# Shaping a minibinder against a Weissella N-acetyltransferase

The starting design is a 74-residue minibinder that lays strands and loops across a helix of its target, an N-acetyltransferase from Weissella (possibly a single domain of it).

Target sequence: MVIREADTLADYAGILAIDEVVWNDTNAPVAMQKWSDASSFKAAMTAEGRRHGVAVDENNAVLGYVEFSSRFPSHRYKWDIGLGVAPAAQGQGVGGQLLAWLQELARQEKMHKITLRVLGTNPKAMHLYKRAGFKQVGELKDEFYLDGHFVDDYLMDWFVD

Starting binder: MKKLIILINNARNLKDGESSYGDLFVFSLDNQDSYEVVKVLVKLEKIDGKEYFEFEYDGKKYRRLKTSPKIEEI

The two are predicted to dock like this:
């Protein structure tokens, strides 16, 4: 398994395939935009400054990705991130390796911190982030109404030195 | 054959034995920035308790677990 920054249209098609198998109405509080082709997706990510790390297997299949970006000019030294790992690939350390790759990249690019949000209904992701050194810095009680329930949202930070 | 194929089928509501069309992205391994999109008929099959999307492309049969983007020839 190799982890690298996404580059080719095949990488971006692979990210779209991960999104198809990962996200649903119970775990994605914001509607996922559907993309008709990899070229349009890559172009939009480039225009919006949304970068991706991909975990690829020996057959070039994307097993997971981490998306990272600075949302505003005032967030120049902060990345907001999202992580997607195929259910069949979970438990193989893919998420942890993507985070370690991103943390090293953040150090190389002299970033200040990484920030993420995680739903209270996702304790496995909470555990993964805590093991990677992230700390909870906020709790938004009843932030979302999903699948007939109110769901808490948590903010977590990791600081680069 | 030096190809990389990726299935995006939006068929998450298929039941066992049902079919729908999906989009197969076909790349050359030598040029992963050039691709075709081919419509393929995708059938959901439950085999040994696991759900697979099965399809044919270029005279060959393929499958993918519903929970994984990895494609294998069968």

The binder's I6, I8, F25 and F27 cover the target's nonpolar L9, A10, A13, L16 and A17. Binder Q32, D33 and Y35 reach target T8–A10 and D37–S39, while binder R64 forms a salt bridge with target E20.

All structures here are models, and every effect on binding is predicted from them rather than measured. Each trial mutates the current lead, and its mutations carry forward only if the variant takes over that role.

## Strand 2 and the following loop

Q: Trial 1 combines F27P, D33E and K66I. What happens?

A: The modelled interface deteriorates sharply, and no reliable pose emerges. Binder F27 had covered target L9, A10 and A13, D33 had hydrogen-bonded to the L9 backbone, and K66 had only grazed V21. Proline removes an aromatic ring and fits strands poorly, making it the likeliest suspect, though the mutations are not separated.

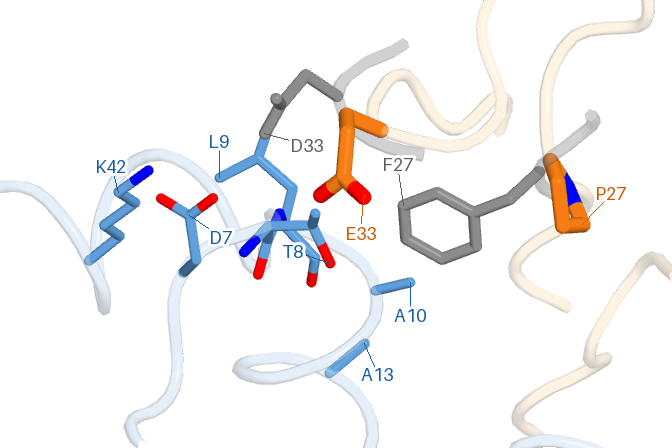
D33E and F27P, laid onto the earlier pose near target T8, L9, A10 and A13, with old side chains gray, new ones orange and target residues blue. The close-ups each come from a single predicted structure, whose polar contacts are dashed; a bond that most other predictions lack is treated as absent in the text.

Q: What does D33N do in trial 2?

A: The modelled interface improves, giving a new lead. Like the aspartate, the asparagine rests on target T8 and hydrogen-bonds to the L9 backbone, so these contacts do not explain the gain. Shedding a negative charge near target D7 may help.

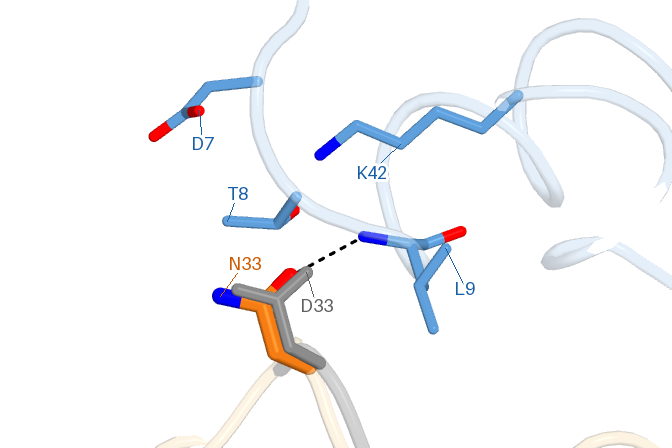
D33N beside target D7, T8, L9 and K42.

## Strand 1 and the outlying contacts

Q: Trial 3 pairs I6F with I8M. How does it fare?

A: The modelled interface deteriorates. Binder position 6 spreads from target A13 onto A10 and G14, while loop position 8 trades A13 for A17 and E20, keeping L16. Binder R12 loses a hydrogen bond to the target's W23 backbone. Wider contact need not mean a better fit.

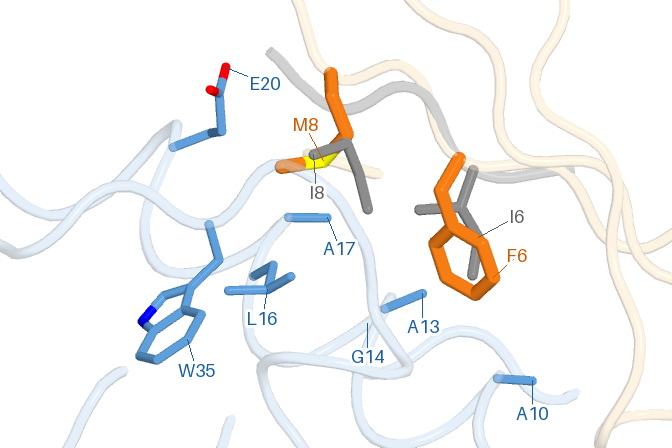
I6F and I8M near target A10, A13, G14, L16, A17 and E20.

Q: What follows from I8A in trial 4?

A: It makes the modelled interface worse. The isoleucine had covered target A13 and L16, whereas alanine only brushes E20. Binder F25 picks up A13, but apparently cannot replace the lost nonpolar packing.

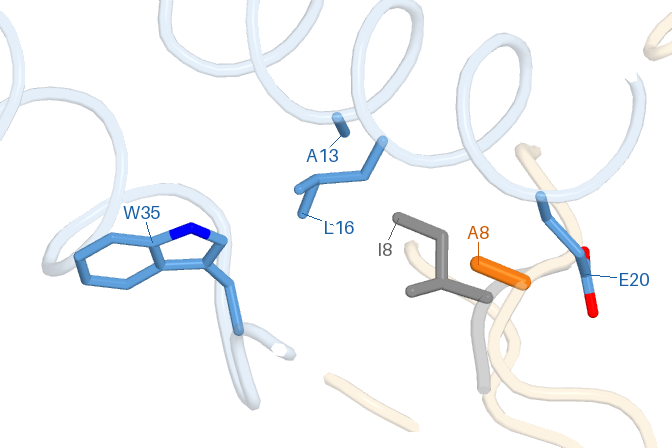
I8A near target A13, L16 and E20.

Q: Trial 5 introduces L4F and S68E. What is the result?

A: The modelled interface deteriorates. Binder position 4 leaves target N60 for A10. In the loop, where serine hardly engaged the target, E68 lies against P87 and A88 and hydrogen-bonds to the A88 backbone. However, binder T67 loses target P87 and binder P69 loses I18, so the new contacts may come at the neighbours' expense.

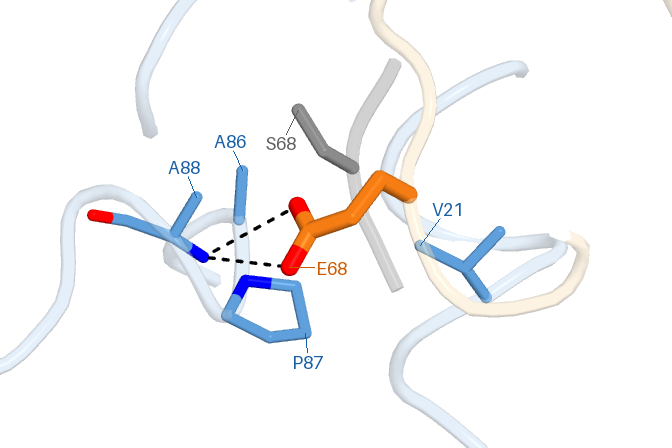
S68E near target V21, A86, P87 and A88.

Q: How does I6M perform in trial 6?

A: The modelled interface declines. Like the earlier phenylalanine, methionine adds target A10 and G14 to A13, and binder R12 again loses W23. A longer side chain may sit awkwardly on this flat stretch of alanine and glycine.

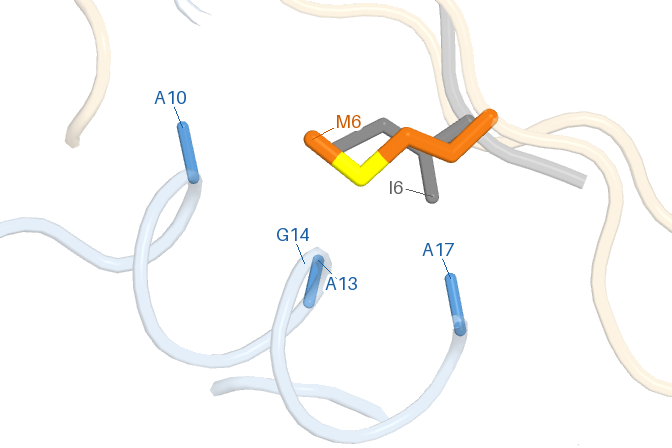
I6M against target A10, A13, G14 and A17.

Q: Trial 7 tests L7I. What changes?

A: The modelled interface holds about steady, and the lead stays. The leucine skimmed target A17 and E20, while isoleucine settles on L16. Strand 1 appears to shift: binder K3 takes over target N60 from L4, I5 takes over A13 from I6, and N9 loses its backbone bond to E20. Gains and losses seem to cancel.

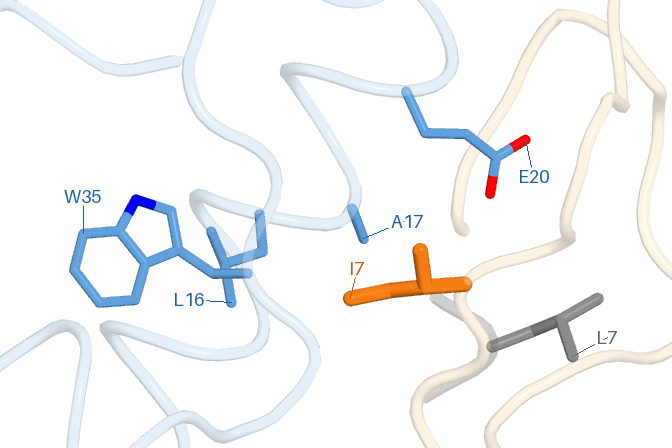
L7I near target L16, A17 and E20, with the old binder laid onto the new pose.

## The target's S36–S39 stretch and the rim

Q: What comes of Y35D in trial 8?

A: The modelled interface deteriorates. The binder's loop tyrosine packed against target L9 and A38 and hydrogen-bonded to D37 and the backbone of A38 and S39. Aspartate keeps only a glancing contact with L9. It is probably too short, and its charge ill suited to target D37.

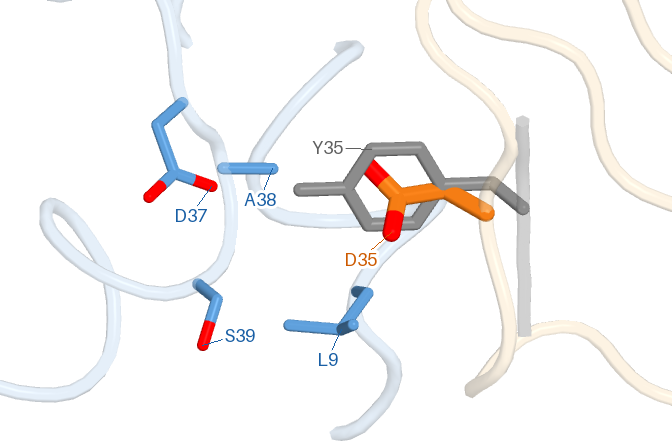
Y35D near target L9, D37, A38 and S39.

Q: Trial 9 joins V37K with K70V. Where does that leave the design?

A: The modelled interface improves, and both mutations enter the current lead. On binder strand 3, lysine reaches the backbone of target S36, where valine had no lasting contact. Loop position 70 gives up a salt bridge to target D57 and packing on L63. The added reach of K37 may outweigh that, but neither mutation is tested alone. Binder R12 loses W23 here too, so that bond looks dispensable.

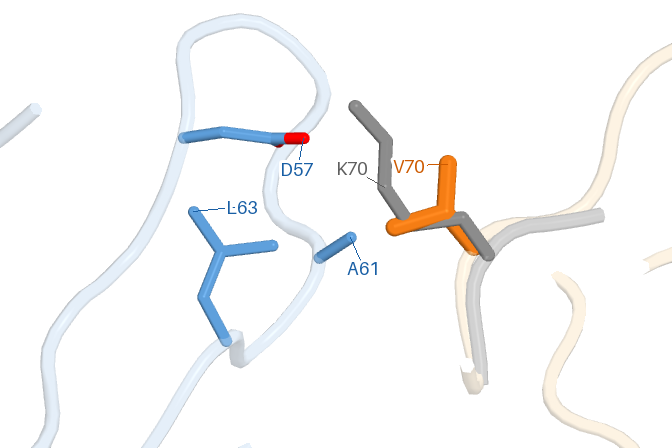
K70V near target D57, A61 and L63.

Q: What is the effect of S28D in trial 10?

A: The modelled interface is essentially unchanged, and the mutation is not kept. Neither residue at this strand 2 position makes lasting contact with the target, which fits the neutral outcome.

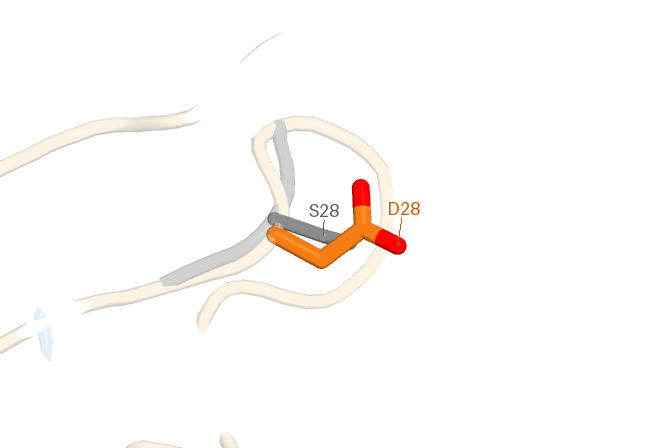
S28D, with no target residue close enough to draw.

## Along the target's L9–E20 helix

Q: Trial 11 applies I8A to the current lead. What happens?

A: The modelled interface deteriorates markedly. Isoleucine covered target L16 and A17, and alanine holds on to nothing. Binder F25 also loses target A38, and R64 its salt bridge to E20, suggesting that I8 steadies the surrounding interface in this arrangement.

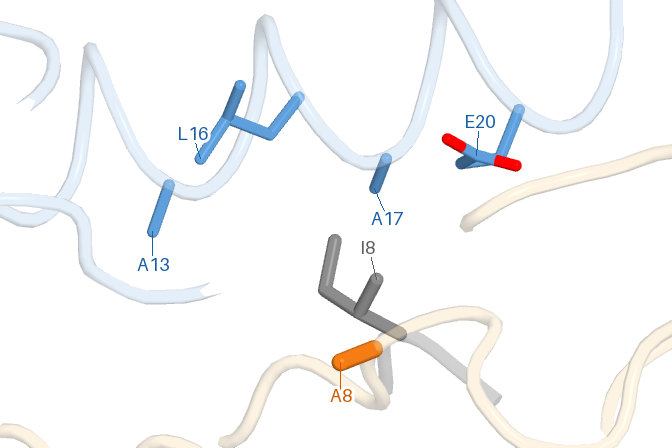
I8A near target A13, L16, A17 and E20.

Q: How do I6L and N9Y fare together in trial 12?

A: They leave the modelled interface much worse. Leucine retains target A13, but Y9 merely brushes E20, where N9 made a backbone hydrogen bond. Binder Y35 also loses its bond to the target's S39 backbone. The loop may be unable to seat a tyrosine as it stands.

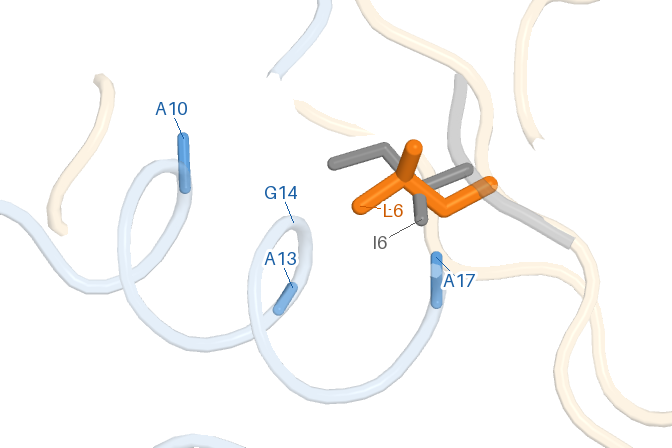
I6L near target A10, A13, G14 and A17.

Q: What does L29Y bring in trial 13?

A: The modelled interface deteriorates. This loop position goes from grazing target N60 to no lasting contact. Strand 1 rearranges, with binder I5 and L7 engaging the helix as L4, I6 and I8 lose contacts. Why a peripheral mutation does this is unclear.

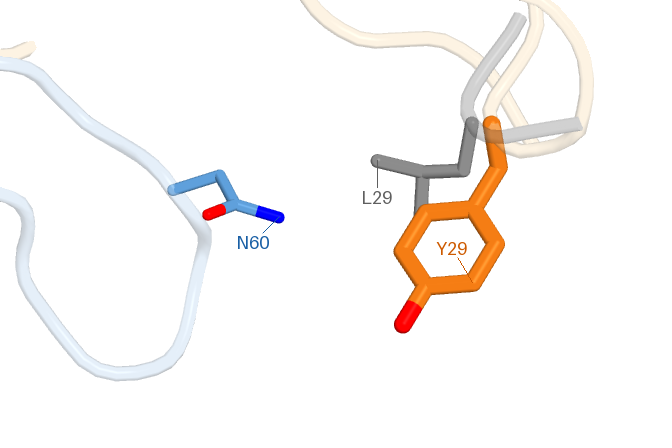
L29Y near target N60.

Q: Trial 14 combines L4F and F27M. What is the outcome?

A: There is a large deterioration in the modelled interface. Binder F4 keeps target N60 and adds A10, but M27 retains only A10, abandoning L9 and A13. Losing the broad ring is a plausible cause, although L4F also appeared in an earlier setback.

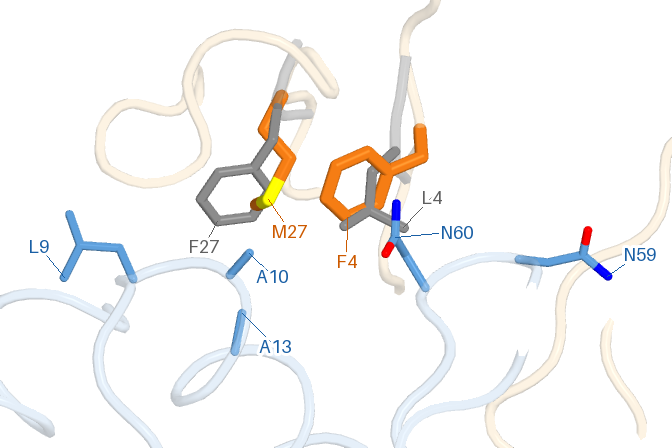
F27M and L4F near target L9, A10, A13 and N60.

Q: Trial 15 brings together I6L, I8A and N9Y. What results?

A: The modelled interface improves, and all three join the current lead. Binder position 6 leaves target A13 and only skims A17 and E20. A8 gives up L16 and A17 but takes over the backbone bond to E20, while Y9 lies against E20 and K34. Binder I5 gains target A13, and K3 reaches A10 and replaces L4 at N60.

Strand 1 appears to have slipped by one residue, leaving binder L7 to cover target L16 and A17. Both I8A alone and the I6L/N9Y pair set this same lead back, so the benefit depends on the combination. Alanine may make room for the shift while tyrosine stabilizes it.

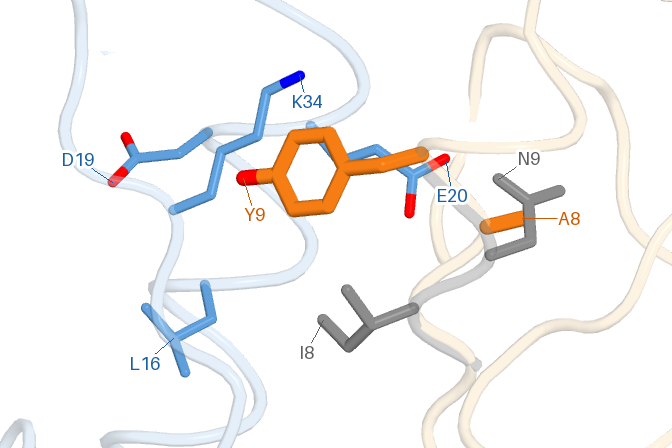
I8A and N9Y near target L16, D19, E20 and K34, with the old binder laid onto the new pose.

Q: What does N13K do in trial 16?

A: The modelled interface improves, so the mutation is kept. Neither residue at this binder loop position makes lasting target contact, leaving the gain unexplained by contacts. Longer-range attraction to the acidic target is one possibility.

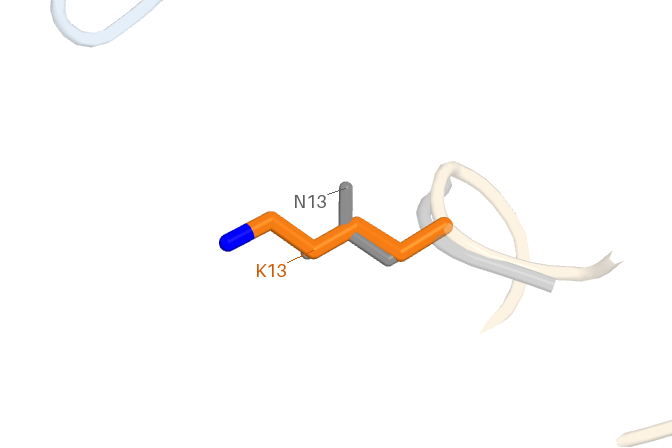
N13K, with no target residue close enough to draw.

Q: Trial 17 tries L6M. How does the design respond?

A: The modelled interface deteriorates steeply. Leucine hardly met the target, but methionine lies across A10, A13 and G14. Binder K3 and I5 lose target A10, and L4 reclaims N60 from K3. Methionine seems to draw the strand back toward its earlier alignment, which would poorly suit A8 and Y9.

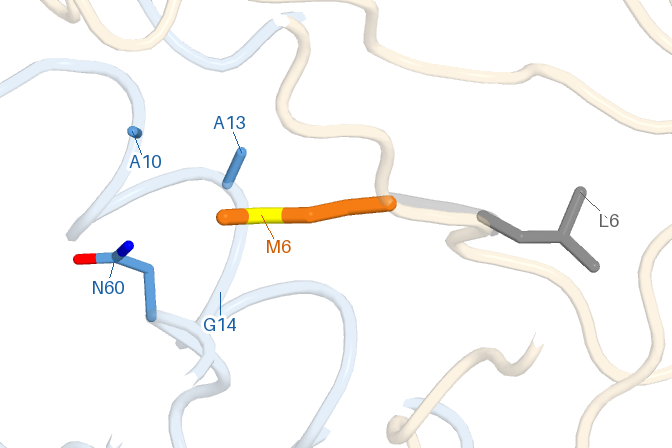
L6M near target A10, A13, G14 and N60.

Q: Trial 18 makes L7H, K37M and T67M. What follows?

A: The modelled interface becomes far worse. H7 keeps target L16 and A17 and adds a bond to the A13 backbone, but puts a polar ring on a nonpolar patch. M37 exchanges the hydrogen bond to target S36 for packing on D37. M67 keeps P87 but loses the backbone bond to A88, and binder R12 loses a salt bridge to E20. Any of the three mutations could be responsible.

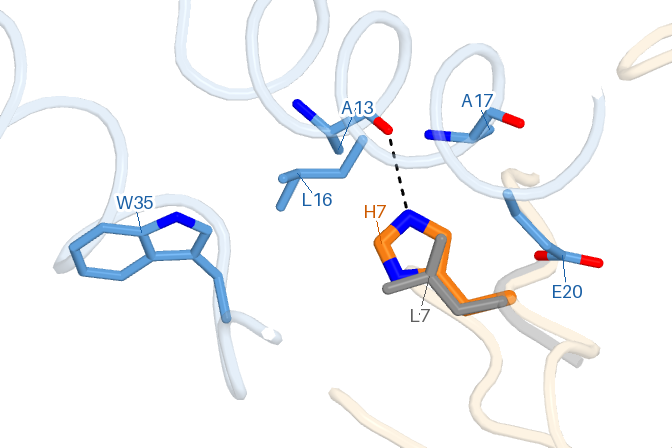
L7H near target A13, L16, A17 and E20.

## The whole interface

The best design comes from trial 16 and carries I6L, I8A, N9Y, N13K, D33N, V37K and K70V. Its interface is confidently modelled and predicted to be far better than the starting one.

Final binder: MKKLILLAYNARKLKDGESSYGDLFVFSLDNQNSYEKVKVLVKLEKIDGKEYFEFEYDGKKYRRLKTSPVIEEI

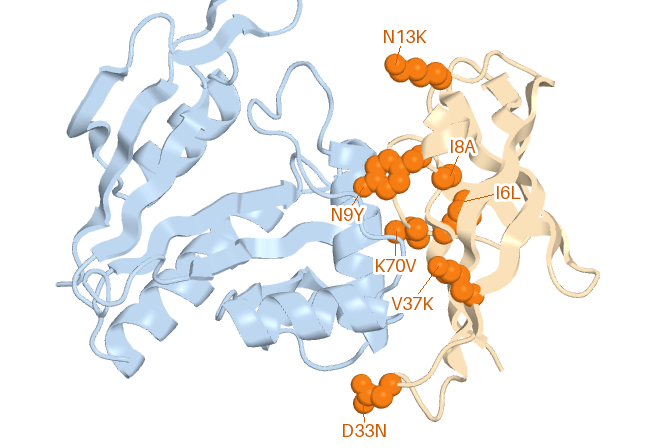
The final complex, with the target pale blue, the binder pale orange and side chains that differ from the start as orange spheres.

The predictions favor close nonpolar cover of the target's L9–A17 helix face, supplied by aliphatic I5 and L7 and aromatic F25 and F27 on the binder. Around it, they favor tyrosine at binder 35 for packing and hydrogen bonds at target D37–S39, and neutral N33 beside Q32 at target T8–A10. Target E20 is held by the binder's A8 backbone, Y9 ring and positively charged R12 and R64. The favored design also has binder K3, K37 and T67 bonding to the target backbone at N60, S36 and A88, and a lysine at 13.

The predictions argue against methionine at binder 6, aspartate at 35 and, less directly, removing the ring at 27. Above all, they favor treating strand 1 and its loop as a unit: alanine at 8 helps only alongside the mutations at 6 and 9, with L7 taking over its nonpolar contacts.